The target was a GAF domain-containing protein from Sphingomonas, and the sequence used may represent just one domain of it. The site was one face of a helix, together with the loops beside it.

Target sequence: MLDARADPVLVDLVDQARRKFGTGMAAVSVLSRDWEYLIAAAGVTSRTYSRRMSLCGHAIMTPRAVFCVEDARADPRFADNPVLIDGGQVRFYAGAPLVDADTLPLGTFCVFDRIPRNDFGAYERMQLQQMSEAVMIRLAERRQALS

The starting design, a 94-residue minibinder: SKKLKQKLLIINNILQILDKYDKGVNADIVVRKADRYKEMLLEAISGIKNGEEWKKELTEIFDNPDLSSEEKIKKLRKLFKKAKKQIEKELKEQ

Here is the predicted structure of the unmutated complex.
């Protein structure tokens, strides 16, 4: 899963999410102990981030829910320690944890933006989570092909 | 309204997930998938007539260790069919 080669199915799912939700950015994010890797992404050039300062690291702490920050500037967790992507502050984030059966989350499937959003309700969260299930199916397929 | 239409979309989605049991999907898998949406389902039935009673019923169904997965599917489908009918009534009444 940490293979540097972009998987075209994951890239297509990321592109679909960005278009569907109208966000500037989207990604499949995988976490290691210290690092976040964007193994597929749209609207983002840098692909490696510190786990400690990542929105994905927060999202996996609630593995049964979509983690949503409407405006990071108004959120006490991020207001004084902004998360920067390609030099710009992330304002909006929604991340569906990538859960494989009963294991800990591998990372997130996420959409994010430099503008705040207040229109990401229960239906949008359900849609993002359904798309994250497709991401997990693809990751499982890749794992089996390498066995 | 837009809010009621979105609630209806959520309810229709969960009914499709539960209906996979009729297509031969293992009942434990169906219940586990449905459980992932529990918080969104609670939100969808909030604010409609009988919604607070149905939220309690929903939680009791998911959390009851004495119900088999097949029994949970039957009870959840019945609950969400009632919720669907109520949302449809409220859409007509505005």
């Amino acid at each position: 899963m940490l293979d540097a080669r972009a998987d075209p199915v994951l890239v297509d799912l990321v592109d679909q999410a960005r278009r569907k939700f109208g966000t500037g950015m989207a990604a499949v994010s995988v976490l290691s102990r210290d690092w976040e890797y964007l193994i597929a992404a749209a609207g983002v050039t840098s692909r490696t981030y510190s786990r400690r300062m990542s929105l994905c690291g927060h999202a996996i702490m609630t593995p049964r829910a979509v983690f949503c920050v409407e405006d990071a500037r108004a959120d006490p967790r991020f207001a004084d320690n902004p998360v920067l992507i390609d030099g710009g502050q992330v304002r909006f984030y929604a991340g569906a944890p990538l859960v494989d059966a009963d294991t800990l989350p591998l990372g997130t499937f996420c959409v994010f933006d430099r503008i705040p959003r207040n229109d990401f309700g229960a239906y949008e969260r359900m849609q993002l989570q359904q798309m994250s299930e497709a991401v997990m199916i693809r990751l499982a397929e890749r794992r089996q092909a390498l066995s | 309204s837009k809010k009621l239409k979105q609630k209806l979309l959520i309810i229709n989605n969960i009914l499709q997930i539960l209906d996979k049991y009729d297509k031969g999907v293992n009942a434990d898998i169906v219940v586990r998938k449905a459980d992932r949406y529990k918080e969104m389902l609670l939100e969808a039935i909030s604010g409609i007539k009988n919604g607070e009673e149905w939220k309690k019923e929903l939680t009791e169904i998911f959390d009851n260790p004495d119900l088999s997965s097949e029994e949970k599917i039957k009870k959840l489908r019945k609950l969400f069919k009632k919720a669907k009918k109520q949302i449809e009534k409220e859409l007509k009444e505005q």

All structures and outcomes here came from computation, and none from experiment.

In the starting model, the binder's first helix laid Gln6, Leu9 and Ile10 against target Tyr123, while Ile10 and Asn13 met target Met126. From its second helix, Tyr37 and Met40 covered target Met126 and Gln129. Around them, binder Asp35, Arg36 and Glu43 formed salt bridges with target Arg64, Glu133 and Arg125, respectively.

The first design put leucine in place of the binder's Gln6, and the predicted effect was negative. The glutamine had rested against target Tyr123, whereas the variant could not be placed reliably on the target. Leucine is ordinarily a reasonable neighbour for an aromatic ring, so the contacts offered no clear explanation.

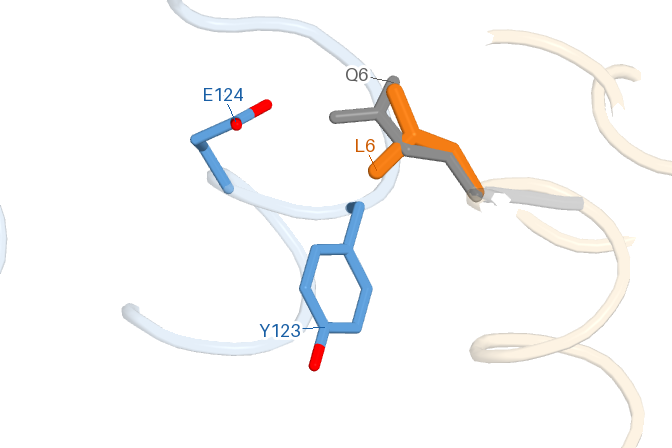
Leucine in place of binder Gln6, overlaid on the earlier design's pose near target Tyr123 and Glu124, with the old side chain gray, the new one orange and the target's residues blue. These views use one predicted model apiece and draw its polar contacts as dashes; the text goes by what most predictions agree on, which may be fewer bonds.

Methionine in place of Glu39, on the binder's second helix, also had a negative predicted effect. The glutamate had only grazed target Ala65, yet without it the docking became uncertain. So slight a contact did little to account for the result.

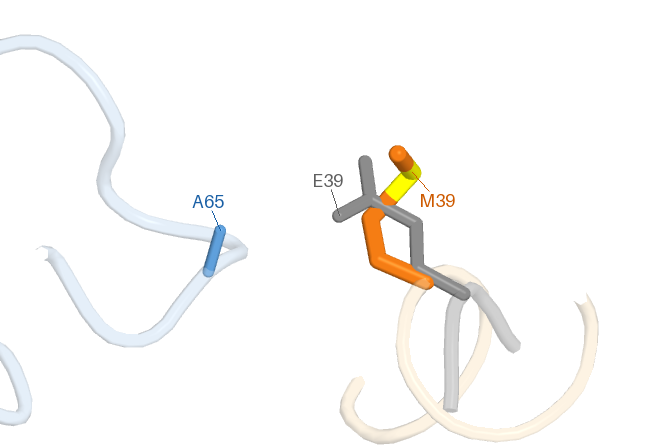
Methionine in place of binder Glu39, beside target Ala65.

With glutamate in place of binder Gln6, the predicted effect was negative. Glutamate has nearly the shape of the glutamine that lay against target Tyr123, but it brings a charge close to target Glu124. Repulsion may have contributed, though there was no dependable model to show it, and it could not explain the earlier result with leucine.

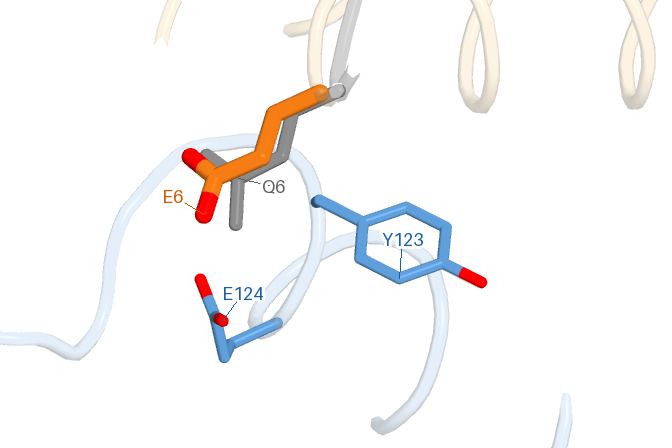
Glutamate in place of binder Gln6, near target Tyr123 and Glu124.

Aspartate in place of the binder's Glu43 came out negative in the prediction. From the second helix, the glutamate had touched target Ala122 and paired with target Arg125. Aspartate keeps the charge on a chain one carbon shorter, so reach may have mattered, although the variant's position was too uncertain to confirm this.

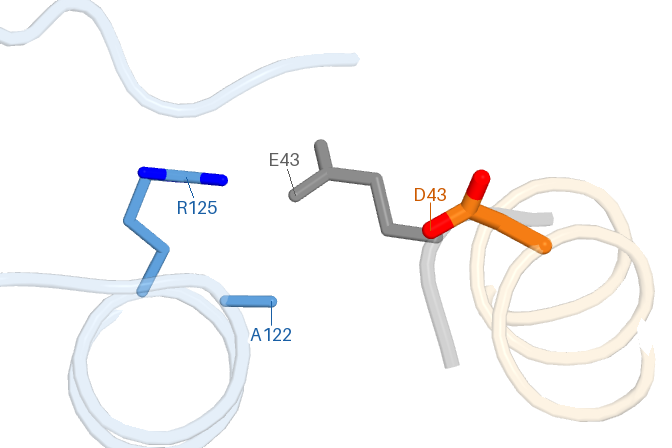
Aspartate in place of binder Glu43, with target Ala122 and Arg125.

Next came tryptophan in place of binder Met40, with a negative predicted effect. The methionine had lain in the middle of the interface, among target Ala122, Arg125, Met126 and Gln129. No convincing complex emerged with tryptophan, perhaps because its rigid rings could not fit a space that suited a flexible chain.

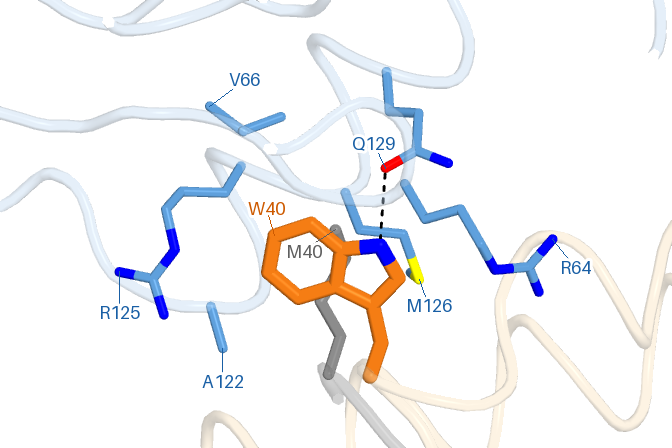
Tryptophan in place of binder Met40, amid target Arg64, Val66, Ala122, Arg125, Met126 and Gln129.

Tyrosine in place of binder Asn13 had a positive predicted effect, and this design replaced the starting one as the running best. The asparagine, on the first helix, had touched target Met126 and hydrogen-bonded to target Gln130. The tyrosine lay against both, without the hydrogen bond, and a backbone hydrogen bond from binder Arg36 to target Gln129 also disappeared. The ring's broader packing surface probably outweighed those losses.

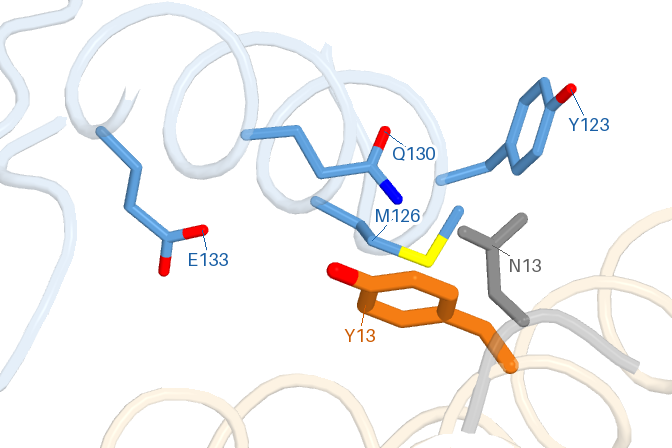
Tyrosine in place of binder Asn13, with target Tyr123, Met126, Gln130 and Glu133.

On that background, lysine in place of binder Leu9 was combined with leucine in place of binder Glu43, and the predicted effect was negative. Leu9 had leaned on target Tyr123, and Glu43 had made a salt bridge to target Arg125 that leucine cannot form. Either change could have been costly, but they came together and left no trustworthy arrangement to inspect.

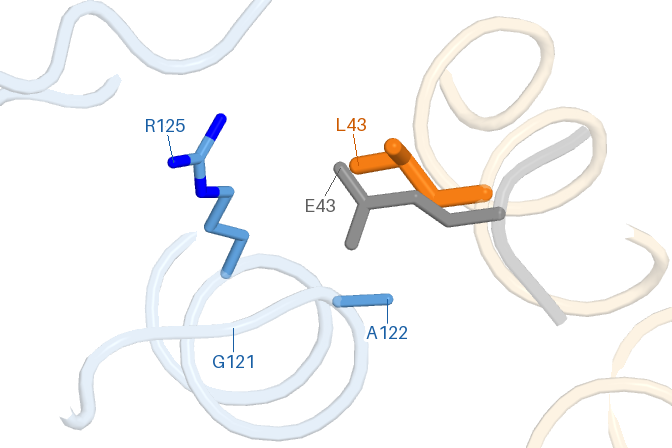
Leucine in place of binder Glu43, near target Gly121, Ala122 and Arg125.

For phenylalanine in place of the binder's Tyr37, the predicted effect was strongly negative. The tyrosine had spread its ring over target Met126, Gln129 and Gln130 and hydrogen-bonded to target Glu133. Removing just the hydroxyl left the binder without a well-defined placement, which suggested that a polar tip was important where this ring met the acidic edge of the site.

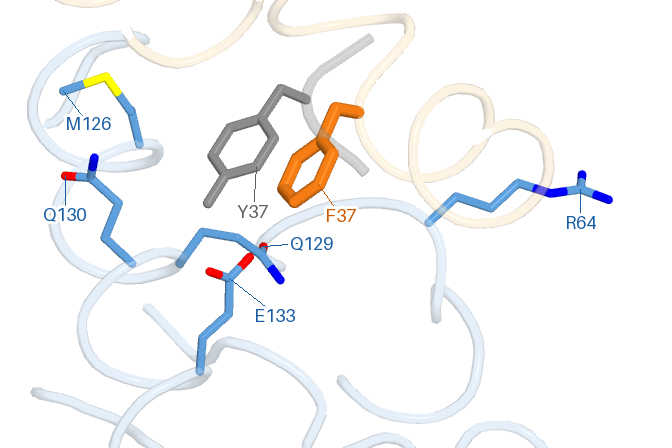
Phenylalanine in place of binder Tyr37, with target Arg64, Met126, Gln129, Gln130 and Glu133.

The next design paired glutamate in place of binder Gln6 with phenylalanine in place of binder Arg32. The predicted effect was positive, and both substitutions were carried forward. Glu6 kept the contact with target Tyr123, though it sat near the like charge of target Glu124. On the second helix, Arg32 had made no consistent contact, whereas Phe32 settled against Asp100 and Ala101 in a target loop. That added packing was a plausible source of the gain, since Glu6 alone had been unfavorable in the starting design, but Phe32 was never tested separately.

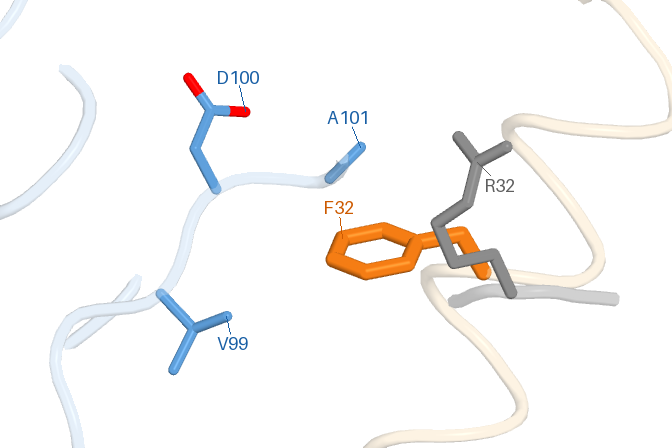
Phenylalanine in place of binder Arg32, beside target Val99, Asp100 and Ala101.

Glycine in place of binder Met40 produced a large negative predicted effect. In the running best, methionine had filled the space between target Ala122, Arg125 and Met126. Glycine merely brushed Ala122, and binder Arg36 lost its packing against target Gln129. The substitution probably left a hollow in the interface, and glycine may also have loosened the helix.

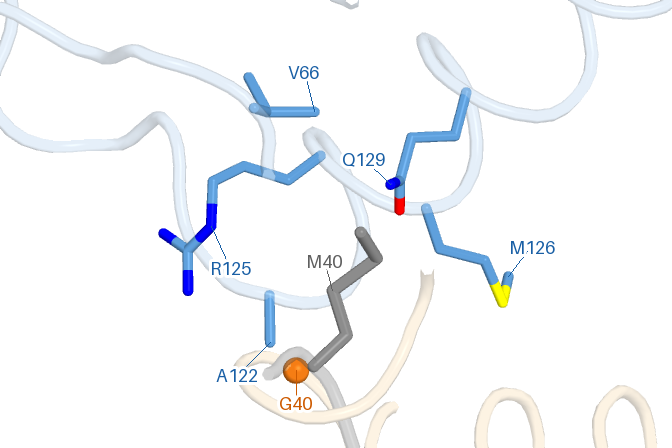
Glycine in place of binder Met40, with target Val66, Ala122, Arg125, Met126 and Gln129.

When lysine in place of binder Leu9 was tried with glutamine in place of binder Lys33, the predicted effect was negative. Lys9 still lay against target Tyr123, while Gln33, on the second helix, lost the faint contact its predecessor had made with target Glu133. A less hydrophobic partner for the ring, or the removal of a positive charge near the glutamate, could have been responsible. Neither substitution was examined alone.

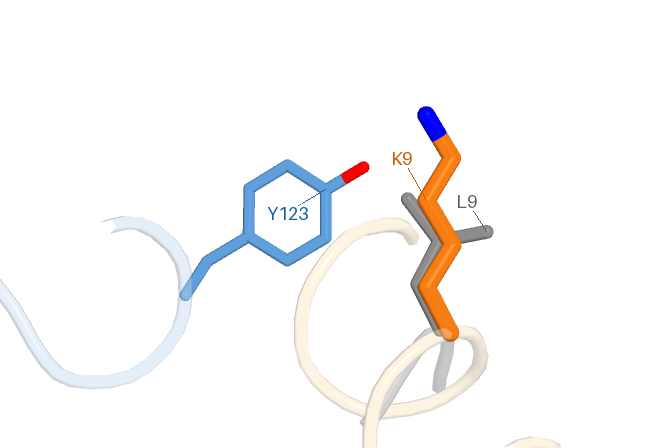
Lysine in place of binder Leu9, next to target Tyr123.

The predicted effect of asparagine in place of binder Met40 was strongly negative. Methionine's contacts with target Ala122, Arg125 and Met126 gave way to a complex that could not be modelled with confidence. Taken with tryptophan and glycine, this short polar residue suggested that the position needed a hydrophobic chain of about methionine's length and flexibility.

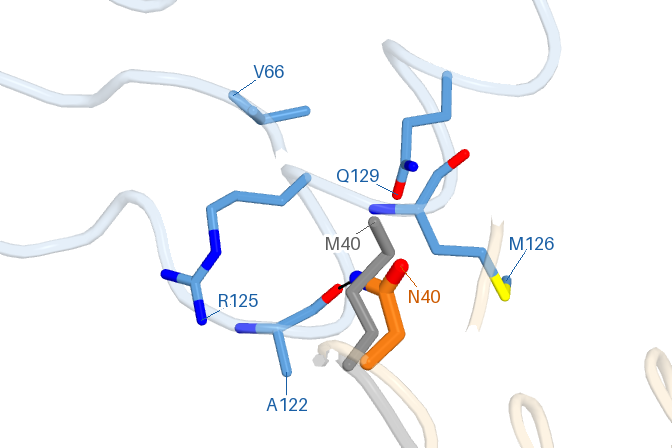
Asparagine in place of binder Met40, among target Val66, Ala122, Arg125, Met126 and Gln129.

Tyrosine in place of binder Lys38 gave a positive predicted effect and a new running best. The lysine, on the second helix, had no lasting contact with the target, but the tyrosine lay against target Arg64. Nearby, binder Arg36 gained a hydrogen bond to the backbone of target Pro63, and binder Glu39 formed a backbone-to-backbone hydrogen bond with Arg64 and settled against target Ala65. An aromatic ring generally suits arginine better than another positive charge does, and it may have helped seat the helix on this loop.

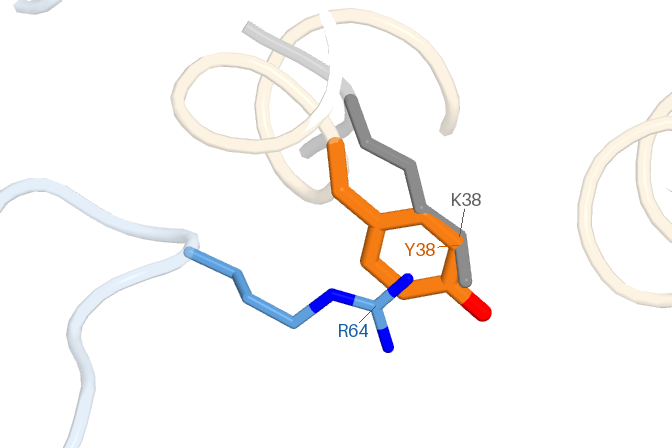
Tyrosine in place of binder Lys38, beside target Arg64.

Glycine in place of that new Tyr38 had a negative predicted effect, so the tyrosine stayed. Target Arg64 lost its contact with the ring, its backbone hydrogen bond with binder Glu39, and a salt bridge with Asp63 on the binder's third helix. Binder Arg36 regained its backbone hydrogen bond to target Gln129, apparently too little to compensate. This supported the idea that the ring helped organize the contacts around Arg64.

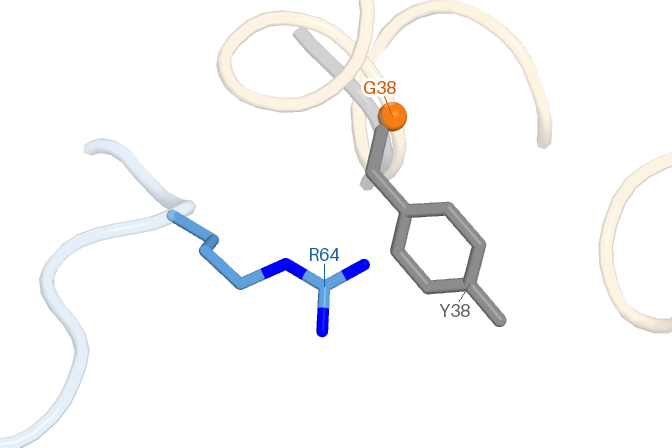
Glycine in place of binder Tyr38, beside target Arg64.

With glutamate in place of binder Asp35, the predicted effect was positive, and the substitution joined the running best. Both residues lay against target Arg64 and formed a salt bridge with it. Meanwhile, binder Arg36 lost its packing against target Val99 and its hydrogen bonds to target Gln129 and the backbone of target Pro97. The longer acid may have reached Arg64 with less strain, but the contacts themselves did not explain the gain.

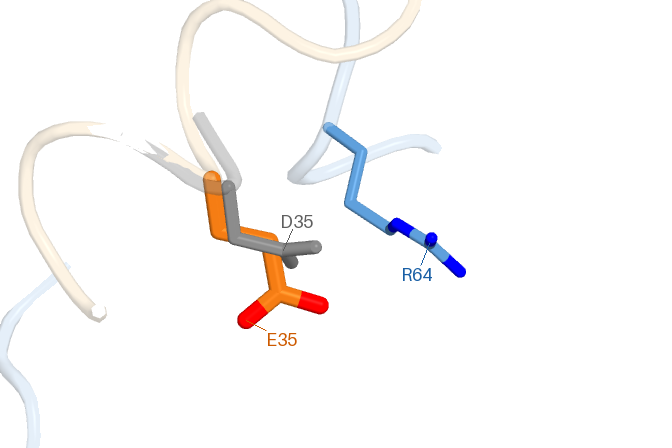
Glutamate in place of binder Asp35, with target Arg64.

Arginine in place of binder Tyr37 was strongly negative in its predicted effect. It formed a salt bridge with target Glu133 and still touched target Gln129, but gave up the ring's packing against target Met126 and Gln130. Binder Lys33 lost its own salt bridge to Glu133, while binder Arg36 picked up hydrogen bonds to target Pro97 and Gln129. Read alongside phenylalanine, this implied that the position needed ring and hydroxyl together.

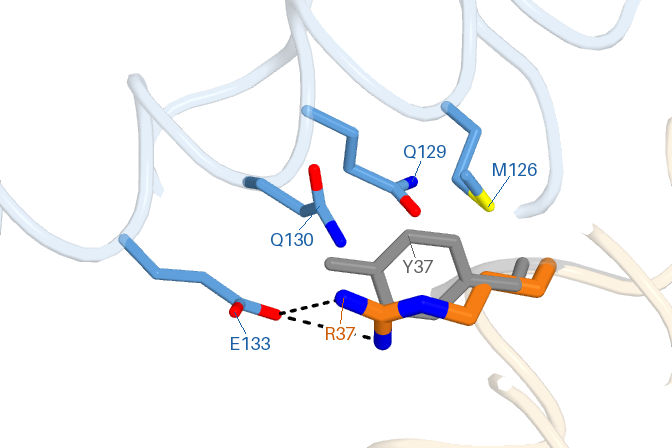
Arginine in place of binder Tyr37, with target Met126, Gln129, Gln130 and Glu133.

The best design overall carried glutamate in place of Gln6, tyrosine in place of Asn13, phenylalanine in place of Arg32, glutamate in place of Asp35 and tyrosine in place of Lys38. Relative to the start, their combined predicted effect was strongly positive, and the interface was modelled with confidence.

Its sequence: SKKLKEKLLIINYILQILDKYDKGVNADIVVFKAERYYEMLLEAISGIKNGEEWKKELTEIFDNPDLSSEEKIKKLRKLFKKAKKQIEKELKEQ

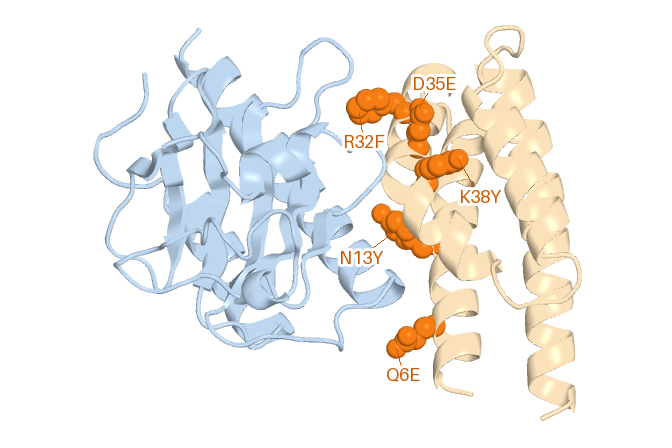
The whole final complex, with the target pale blue, the binder pale orange and the side chains that differ from the start shown as orange spheres.

Against this target, the predictions favored a binder that covered the helix around target Met126 with closely fitting side chains: a flexible, hydrophobic methionine at binder position 40, a tyrosine at 37 whose hydroxyl reached target Glu133, and another tyrosine at 13. Binder Leu9 and Ile10 extended that surface over target Tyr123, and glutamate at 43 supplied the length and charge to meet target Arg125. At the loops, the predictions favored an aromatic ring at binder position 38 and glutamate at 35 around target Arg64, and possibly phenylalanine at 32 against target Val99, Asp100 and Ala101. They argued against much bulkier, smaller or polar residues at binder position 40, removing the ring or hydroxyl at 37, shortening the acid at 43, and stripping the side chain from 38.